# Substitutions in a two-helix minibinder against nickel superoxide dismutase

The target is nickel superoxide dismutase (Ni-SOD).

Target sequence: MSLLYRVARLLDRVSPAPVAYAHCDIPCGIYDPHHAQMAAHTVVRMVDLINQLEKPGTSSTPEQRQEYTNKLARYIATKEQHSEIAKHEVRVLWGDYFKPDHLKTFPELNDLIWKALKAGSKARQEISLQAAEDLLKATNDIASIYWKTKGLETMRVKAPYPTERETSMGVPAPWTAERRTRGPARPRR

Starting binder sequence: GKEEIEEMIEELDEAFYDVLEIYLALMERGDISQEEKIALFFAMLGYDSAYARIREFLIELLNQ

Co-folded model of the target and the binder:
């Protein structure tokens, strides 16, 4: 009972409530890759939708042409917005979360950050599935490092898109589909 | 005490396993729409983030 009250009070202090408003302005002490991952998946999704649009032909009605133009414009705007969100969230992790000891343990981290930012710029400026997938891959690789710095294992889970892409999730160790039949609970360190 | 915190971590891990198993089963269903699967996917990502944050907090309490 008393621990529940202590946990509730401390959770109020670490609440991510201002995340939508404060990613650039307020040090909240809560850093995680989920907004970058969501944004990268959204970029891939928008490029897929753009590429699936049926282009108007010579027999298209004015209404069909306007519908195409409106959908294309909306998909491009969303792609550009989420490319910038992904880049912003990656910069926040790099500048505010990752520490020198992490760079020592994960020497690939700086290269992954650089790749994510460059792919994000290209995905914003162009309709490029390769750039969107490069952004997603680098973002997921960064997220895997983040989960490991939290003492979690990682699991790649497929996203529910037509061209099934993956995301990196942090999971308890050991993870197994058979945990309900295994022996005694694992102790914490 | 310390034993109570360890029990909370175990309960948190167990709940995460249960939610993840349900999520994976839902994602294999053919009668759930694409839009519903996308919403569940983003909800699961958000839950994973919250789980990791709460777990780290409990680990910090354990080490005090």
């Amino acid at each position: 009972m008393s621990l529940l009250y202590r946990v509730a009070r401390l959770l109020d202090r670490v609440s991510p409530a201002p995340v939508a408003y404060a990613h650039c302005d307020i040090p909240c002490g809560i850093y995680d890759p989920h907004h970058a991952q969501m944004a990268a998946h959204t970029v891939v999704r928008m490029v897929d939708l753009i590429n699936q649009l049926e282009k108007p032909g010579t027999s298209s009605t004015p209404e069909q042409r306007q519908e195409y133009t409106n959908k294309l414009a909306r998909y491009i705007a969303t792609k550009e917005q989420h490319s910038e969100i992904a880049k912003h969230e990656v910069r926040v992790l790099w500048g505010d979360y990752f520490k020198p000891d992490h760079l020592k343990t994960f020497p690939e981290l700086n290269d992954l950050i650089w790749k994510a930012l460059k792919a994000g710029s290209k995905a914003r400026q162009e309709i490029s599935l390769q750039a969107a997938e490069d952004l997603l891959k680098a973002t997921n690789d960064i997220a895997s490092i983040y989960w490991k710095t939290k003492g979690l294992e990682t699991m790649r889970v497929k996203a529910p898109y037509p061209t099934e892409r993956e995301t990196s999730m942090g999971v308890p160790a050991p993870w197994t589909a058979e945990r309900r039949t295994r022996g005694p609970a694992r102790p914490r360190r | 005490g310390k034993e109570e915190i360890e029990e909370m971590i175990e309960e948190l891990d167990e709940a995460f396993y249960d939610v993840l198993e349900i999520y994976l089963a839902l994602m294999e269903r053919g009668d759930i729409s694409q839009e519903e699967k996308i919403a569940l996917f983003f909800a699961m990502l958000g839950y994973d983030s919250a789980y990791a944050r709460i777990r780290e907090f409990l680990i910090e309490l354990l080490n005090q």

All structures and binding effects described here are computed predictions; none has been measured.

## 1. Leucine 20 to glutamate

The first trial changes leucine 20 to glutamate, and predicted affinity decreases sharply. Leu20 lies in the binder's first helix, where it packs against the target's Trp175. With glutamate the model settles on no reliable pose, so the new contacts cannot be read. A likely reason is that a charged side chain is a poor replacement for a greasy one beside this aromatic ring. The starting design remains the best so far.

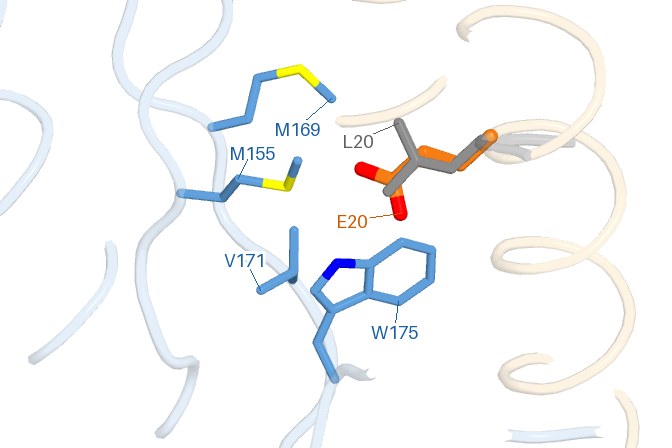
Leucine 20 to glutamate, laid onto the earlier pose, with the old side chain gray, the new one orange and the target's Met155, Met169, Val171 and Trp175 blue. Throughout, dashed lines are the polar contacts of just the one model drawn; the text counts only contacts that most of the models share.

## 2. Leucine 20 to lysine, with leucine 61 to valine

This trial places lysine at position 20 and changes leucine 61 to valine in the second helix. The pair is predicted to be damaging, and the starting design is kept. Leu20 again gives up its place against the target's Trp175, while Leu61 had no steady contact with the target to lose. The pose is once more unreliable. Lysine's charge may be as unwelcome here as glutamate's, although the change at 61 could contribute.

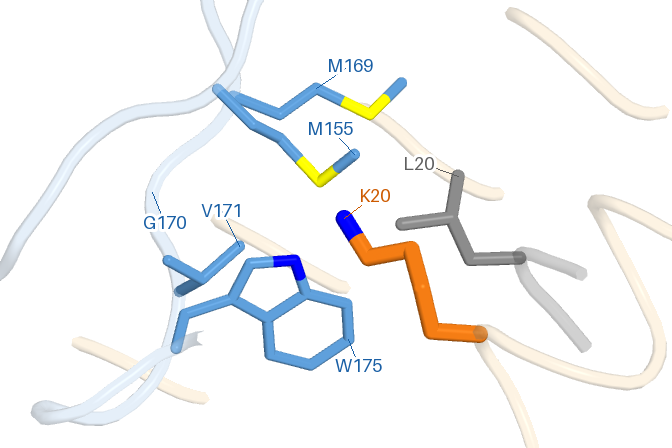
Leucine 20 to lysine, near the target's Met155, Met169, Gly170, Val171 and Trp175.

## 3. Glutamate 4 to phenylalanine, with isoleucine 9 to glutamate

Both substitutions fall near the start of the binder's first helix, and together they cause a large decrease in predicted affinity. Neither original residue steadily touches the target, and the variant yields no trustworthy pose, so the contacts do not explain the loss. One possibility is that a charge at position 9 disturbs the binder's own packing. The trial cannot say which change matters, and neither is carried forward.

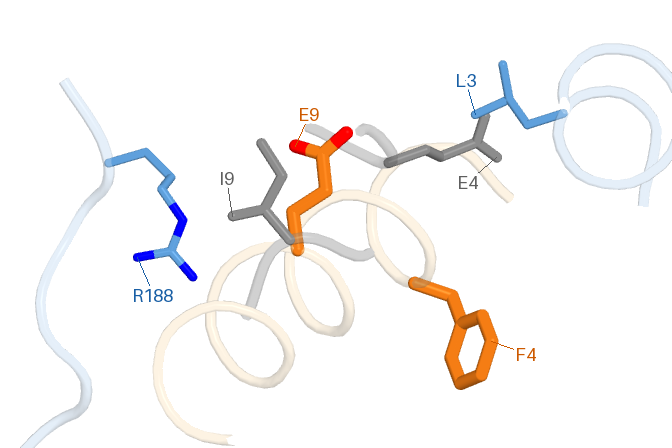
Glutamate 4 to phenylalanine and isoleucine 9 to glutamate, laid onto the earlier pose, with the target's Leu3 and Arg188.

## 4. Tyrosine 51 to phenylalanine

Removing the hydroxyl group from residue 51, in the second helix, is predicted to be advantageous. Tyr51 packs on the target's Leu152 and Pro172, and Phe51 does the same. The hydroxyl had no recorded hydrogen bond to the target, so a fully nonpolar ring may simply suit these nonpolar neighbors better. The gain comes despite a shifted pose in which Tyr17 leaves Arg179, Leu20 leaves Trp175 and Arg53 leaves Ile30. Phe51 is carried forward in the new best design.

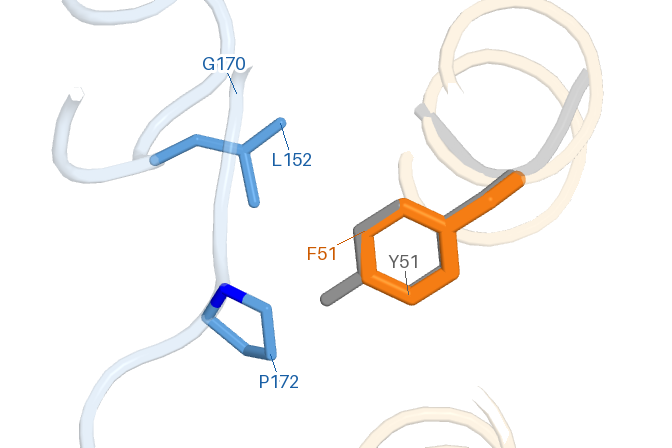
Tyrosine 51 to phenylalanine, with the old binder laid onto the new pose, near the target's Leu152, Gly170 and Pro172.

## 5. Glutamate 7 to leucine

Exchanging this first-helix glutamate for leucine leaves predicted affinity essentially unchanged. Residue 7 has no steady contact with the target in either form, which fits the flat result, even though the pose moves somewhat. The best design so far keeps Glu7.

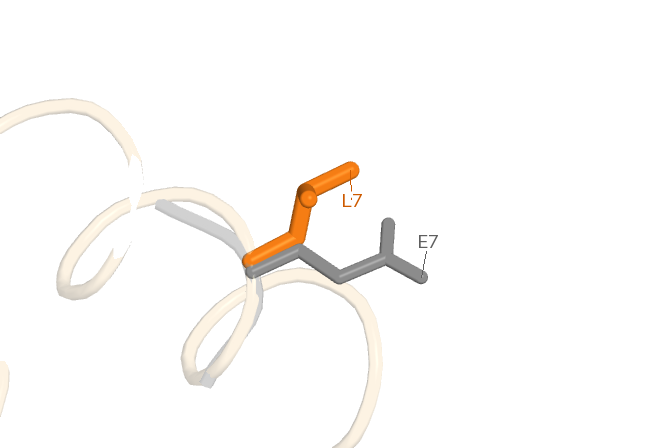
Glutamate 7 to leucine, with the old binder laid onto the new pose and no target residue close enough to be drawn.

## 6. Glutamate 14 to alanine, with serine 49 to asparagine

This pair, one substitution in each helix, lowers predicted affinity. Glu14 does not steadily touch the target, and neither does Ala14. Ser49 is hydrogen-bonded to the target's Asp32; Asn49 still packs on that aspartate, but the hydrogen bond is gone. Its loss may account for part of the decrease, though the two changes were never separated. Glu14 and Ser49 both stay.

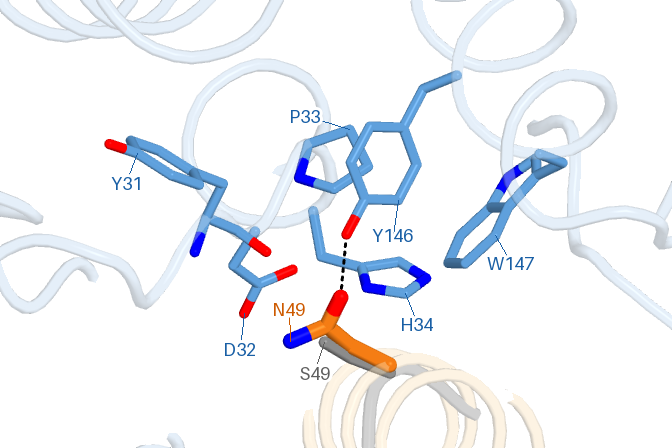
Serine 49 to asparagine, with the old binder laid onto the new pose, near the target's Tyr31, Asp32, Pro33, His34, Tyr146 and Trp147.

## 7. Glutamate 60 to alanine

Near the end of the second helix, alanine in place of glutamate 60 is predicted to be tolerated, with no clear gain or loss. Neither side chain makes steady contact with the target, so little was at stake at the interface. The design is not updated.

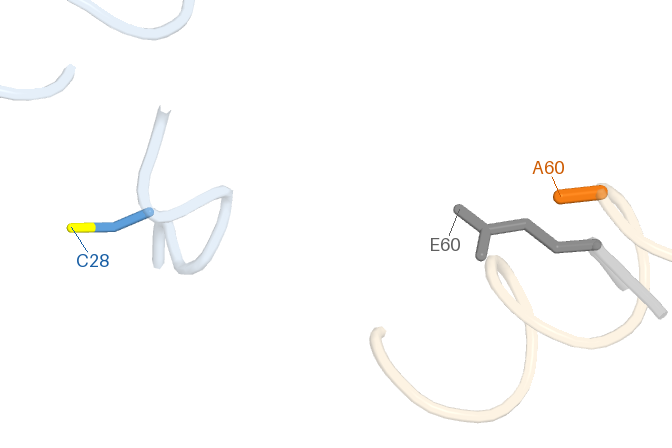
Glutamate 60 to alanine, with the target's Cys28.

## 8. Arginine 29 to leucine

Arginine 29 sits in the loop joining the helices, and changing it to leucine makes no real difference to predicted affinity. The residue itself has no steady target contact before or after. Elsewhere, the shifted pose brings Ile38 against the target's Arg45 and pairs Arg53 with Asp32 in a salt bridge, yet these additions bring no visible benefit. Arg29 is retained.

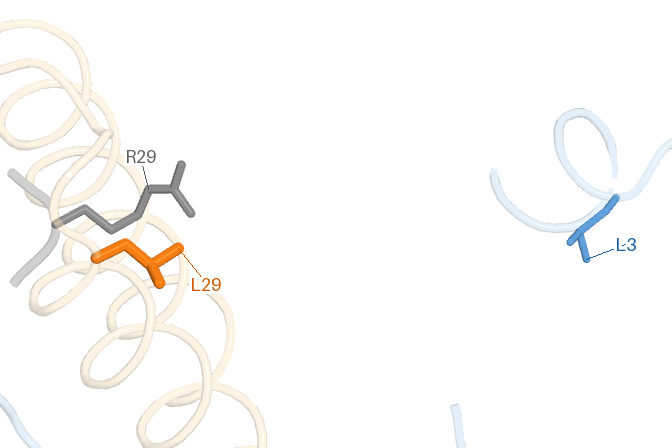
Arginine 29 to leucine, with the target's Leu3.

## 9. Glutamate 60 to glutamine

Position 60 is tried again, now with glutamine, and predicted affinity holds steady. As with alanine, the new side chain finds no lasting contact with the target. Removing the negative charge therefore seems to matter little here, whatever the size of the replacement. Glu60 remains in the best design so far.

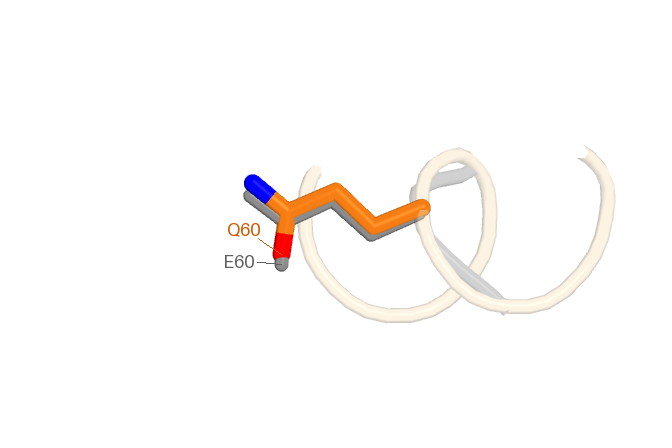
Glutamate 60 to glutamine, with the old binder laid onto the new pose and no target residue close enough to be drawn.

## 10. Alanine 52 to phenylalanine

Putting a large ring at position 52 of the second helix is predicted to be neutral overall. Ala52 packs only on the target's Trp147, whereas Phe52 reaches Asp32, Tyr146, Trp147, Lys150 and Leu152. The same shift, however, costs Asp48 its packing on Trp147 and Gly170 and its hydrogen bond to the backbone of Gly170. The bulkier ring may gain its contacts at its neighbor's expense. Ala52 is kept.

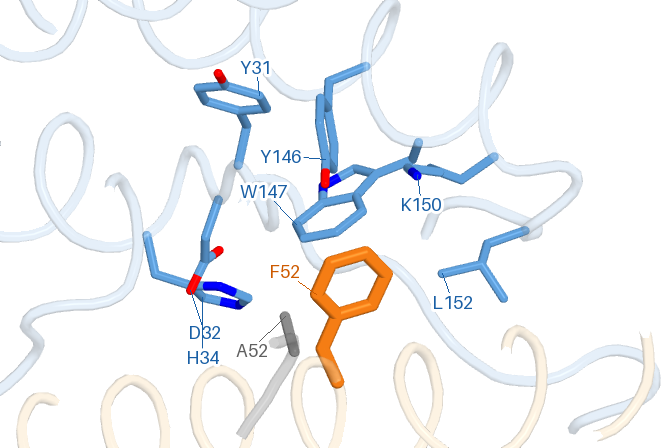
Alanine 52 to phenylalanine, near the target's Tyr31, Asp32, His34, Tyr146, Trp147, Lys150 and Leu152.

## 11. Leucine 45 to phenylalanine, with alanine 52 to serine

Together these second-helix substitutions reduce predicted affinity. Phe45 packs on the target's Gln37, Met38, His41, Thr167 and Met169, more fully than Leu45 did. Ser52, by contrast, has only glancing contact where Ala52 packed on Trp147. Asp48 also loses Trp147 and Gly170, and Phe51 loses Leu152. These losses may outweigh the added ring contacts, but the trial cannot assign them to either change. Leu45 and Ala52 stay.

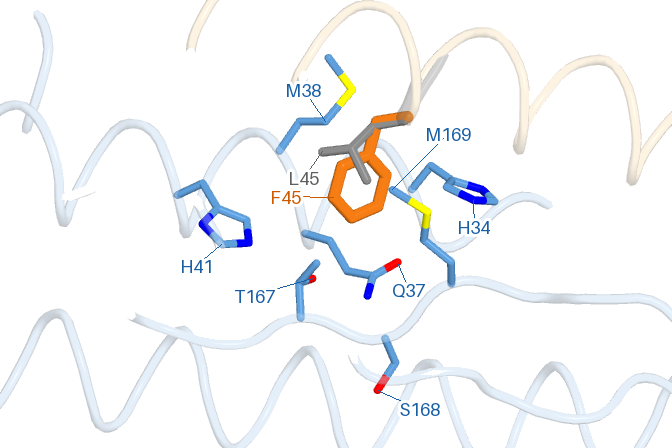
Leucine 45 to phenylalanine, with the old binder laid onto the new pose, near the target's His34, Gln37, Met38, His41, Thr167, Ser168 and Met169.

## 12. Glutamate 11 to glutamine

Glutamine in place of this first-helix glutamate is predicted to be tolerated, leaving affinity about where it was. Residue 11 has no steady partner on the target in either form. A small shift lets Phe16 pack on Met169, Leu45 on Thr167 and Arg53 on Ile30, without a discernible gain. Glu11 is not replaced.

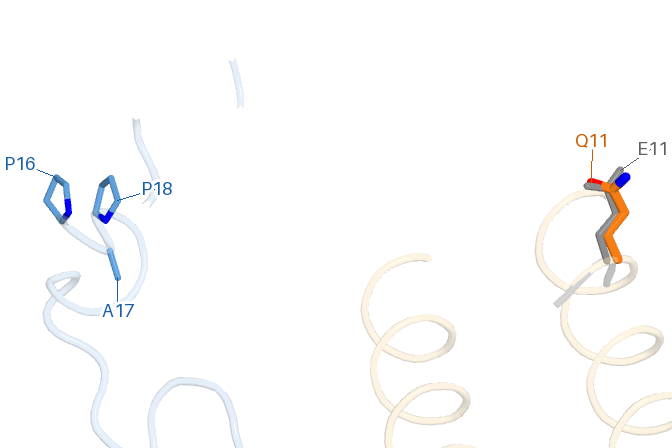
Glutamate 11 to glutamine, with the target's Pro16, Ala17 and Pro18.

## 13. Aspartate 48 to histidine

At position 48, in the middle of the second helix, predicted affinity increases with histidine. Asp48 packs on the target's Trp147, Met169 and Gly170 and hydrogen-bonds to the backbone of Gly170. His48 keeps all of this and adds packing on, and a hydrogen bond to, His34. A larger side chain without the acid's negative charge may suit this mostly nonpolar patch better. His48 joins Phe51 in the new best design.

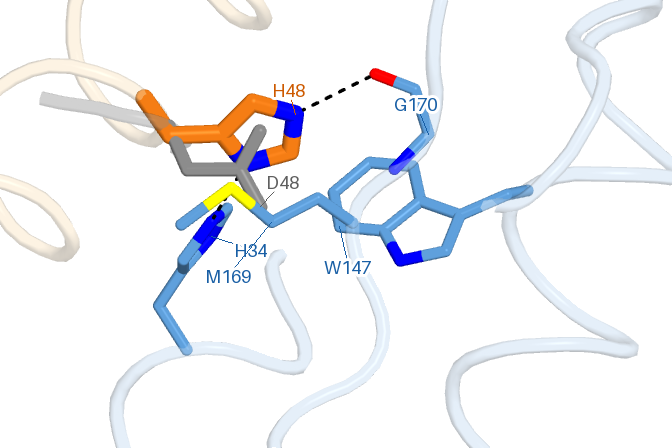
Aspartate 48 to histidine, near the target's His34, Trp147, Met169 and Gly170.

## 14. Glutamate 21 to glutamine, with methionine 44 to glutamate

This trial neutralizes residue 21 in the first helix and introduces a charge at residue 44 in the second; predicted affinity falls steeply. Glu21 only grazes the target's Arg179, and Gln21 loses even that. Glu44 does pack on Met169, which Met44 merely brushed, so contact alone does not guarantee a benefit. A charged group against methionine is a plausible fault, but the substitutions were not tested apart. Neither is kept.

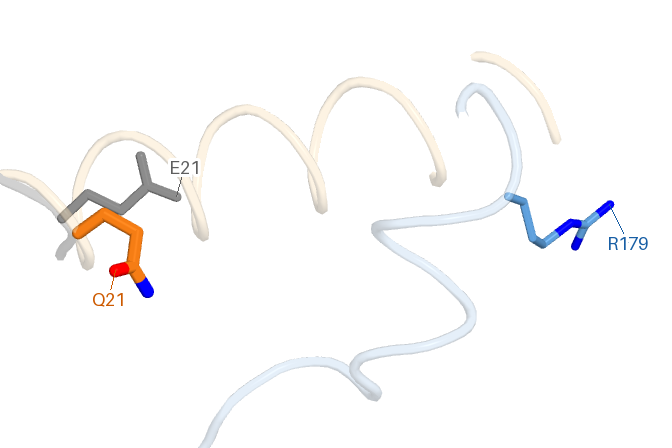
Glutamate 21 to glutamine, near the target's Arg179.

## 15. Tyrosine 17 to glutamine

Replacing the first helix's tyrosine 17 with glutamine leaves predicted affinity much the same. Tyr17 packs on the target's Pro172, Trp175 and Arg179 and hydrogen-bonds to the backbone of Pro172. Gln17 gives up Pro172 but stays against the other two and hydrogen-bonds to Arg179. One polar contact may roughly compensate for the other. Tyr17 remains in place.

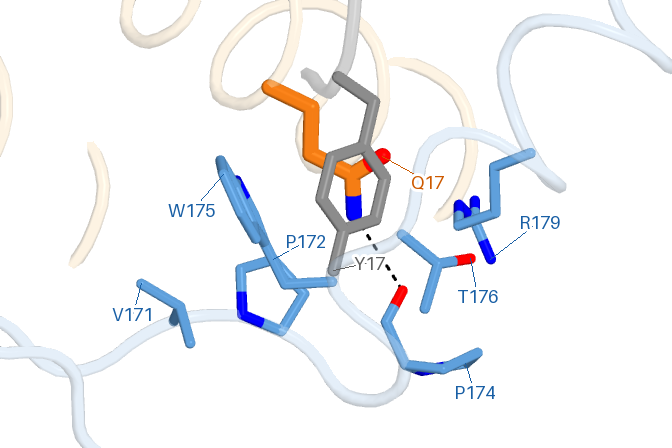
Tyrosine 17 to glutamine, near the target's Val171, Pro172, Pro174, Trp175, Thr176 and Arg179.

## 16. Glutamate 11 to asparagine, with aspartate 18 to leucine

These two first-helix substitutions are jointly predicted to be tolerated. Residue 11 still has no steady contact. The change at 18 is more striking: Asp18 forms salt bridges with the target's Arg179 and Arg182, and Leu18 touches nothing steadily. The charge pairing may therefore contribute little to predicted affinity, unless the other substitution hides a cost. Both original residues are retained.

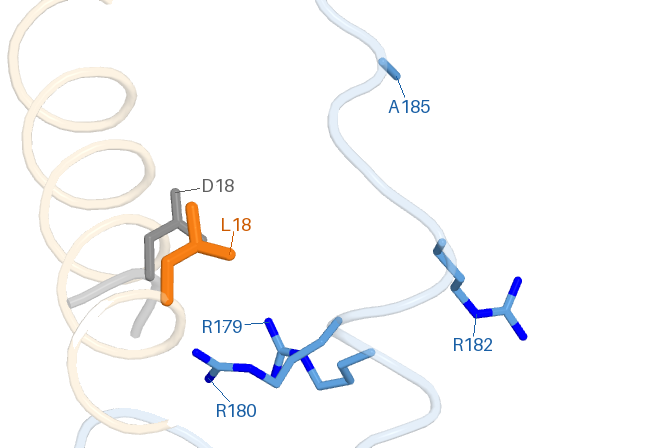
Aspartate 18 to leucine, near the target's Arg179, Arg180, Arg182 and Ala185.

## 17. Tyrosine 17 to arginine, with histidine 48 to leucine

This pair, one substitution in each helix, is predicted to be advantageous. Arg17 keeps Tyr17's packing on the target's Pro172, Trp175 and Arg179 and hydrogen-bonds to the backbone of Ala173 and Pro174, though it sits close to the like charge of Arg179. Leu48 gives up His48's hydrogen bonds and its contact with His34 but still packs on Trp147, Met169 and Gly170. Nonpolar packing may be enough at 48, but the gain belongs to the pair. Both changes are carried forward.

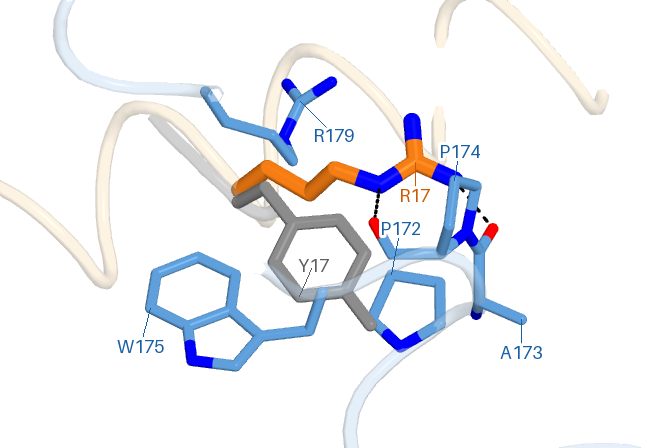
Tyrosine 17 to arginine, with the old binder laid onto the new pose, near the target's Pro172, Ala173, Pro174, Trp175 and Arg179.

## 18. Glutamine 34 to arginine, with phenylalanine 42 to isoleucine

With both substitutions in the second helix, predicted affinity increases. Gln34 hydrogen-bonds to the backbone of the target's Pro160; Arg34 bonds to the backbone of both Pro160 and Tyr161 and packs on Pro162. Ile42 only lightly touches Met38 and Tyr161, where Phe42 packed on Met38. Arginine's longer reach may help, but the trial does not isolate it. Both changes enter the best design.

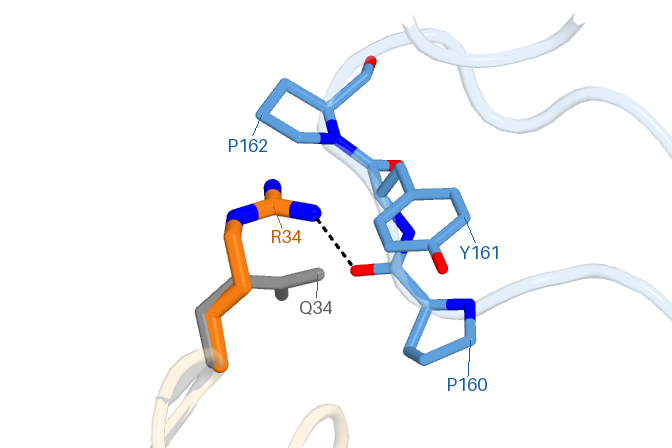
Glutamine 34 to arginine, with the old binder laid onto the new pose, near the target's Pro160, Tyr161 and Pro162.

## The final design

The design from this last trial is the best overall, with a large predicted improvement over the start. It carries Arg17, Arg34, Ile42, Leu48 and Phe51.

Final binder sequence: GKEEIEEMIEELDEAFRDVLEIYLALMERGDISREEKIALFIAMLGYLSAFARIREFLIELLNQ

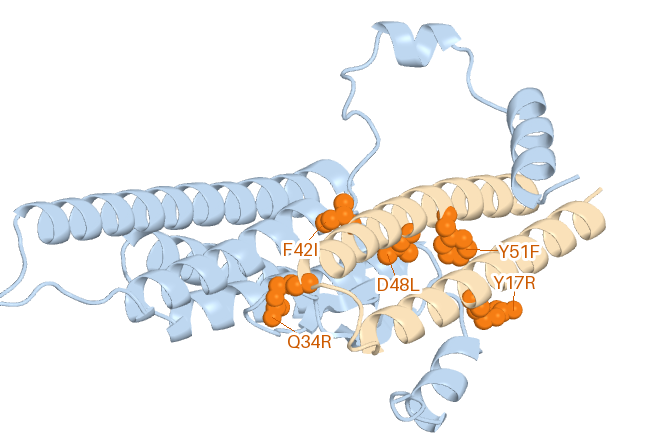
The whole final complex, with the target pale blue, the binder pale orange and the side chains that differ from the start shown as orange spheres.

## What this target wants from a binder

The predictions favor a largely nonpolar interface with polar contacts at its edges. In the first helix, Phe16 and Leu20 lie against the target's Val171 and Pro172 region. Position 20 should stay greasy: glutamate is strongly disfavored, and lysine also fares badly, though alongside another change. Position 17 is more permissive, since glutamine matches tyrosine, and arginine appears in an improved pair.

In the second helix, phenylalanine suits position 51, facing Leu152 and Pro172. Position 48 favors histidine over aspartate and accepts leucine within an improved pair, so a sizeable side chain without a negative charge looks best beside Trp147 and Met169. Arginine at 34 is promising for reaching the backbone of Pro160 and Tyr161, with the caveat that it arrived with Ile42. Ser49, hydrogen-bonded to Asp32, is worth keeping, as is Met44 near Met169, although the evidence for each comes from paired substitutions. At 52, small alanine serves as well as phenylalanine.

Positions 7, 29 and 60, which lack steady target contacts, tolerate the changes tried, as does 11 with glutamine. They offer little predicted leverage. The chief things to avoid are charges within the nonpolar contact surface and the assumption that more contacts must mean tighter binding.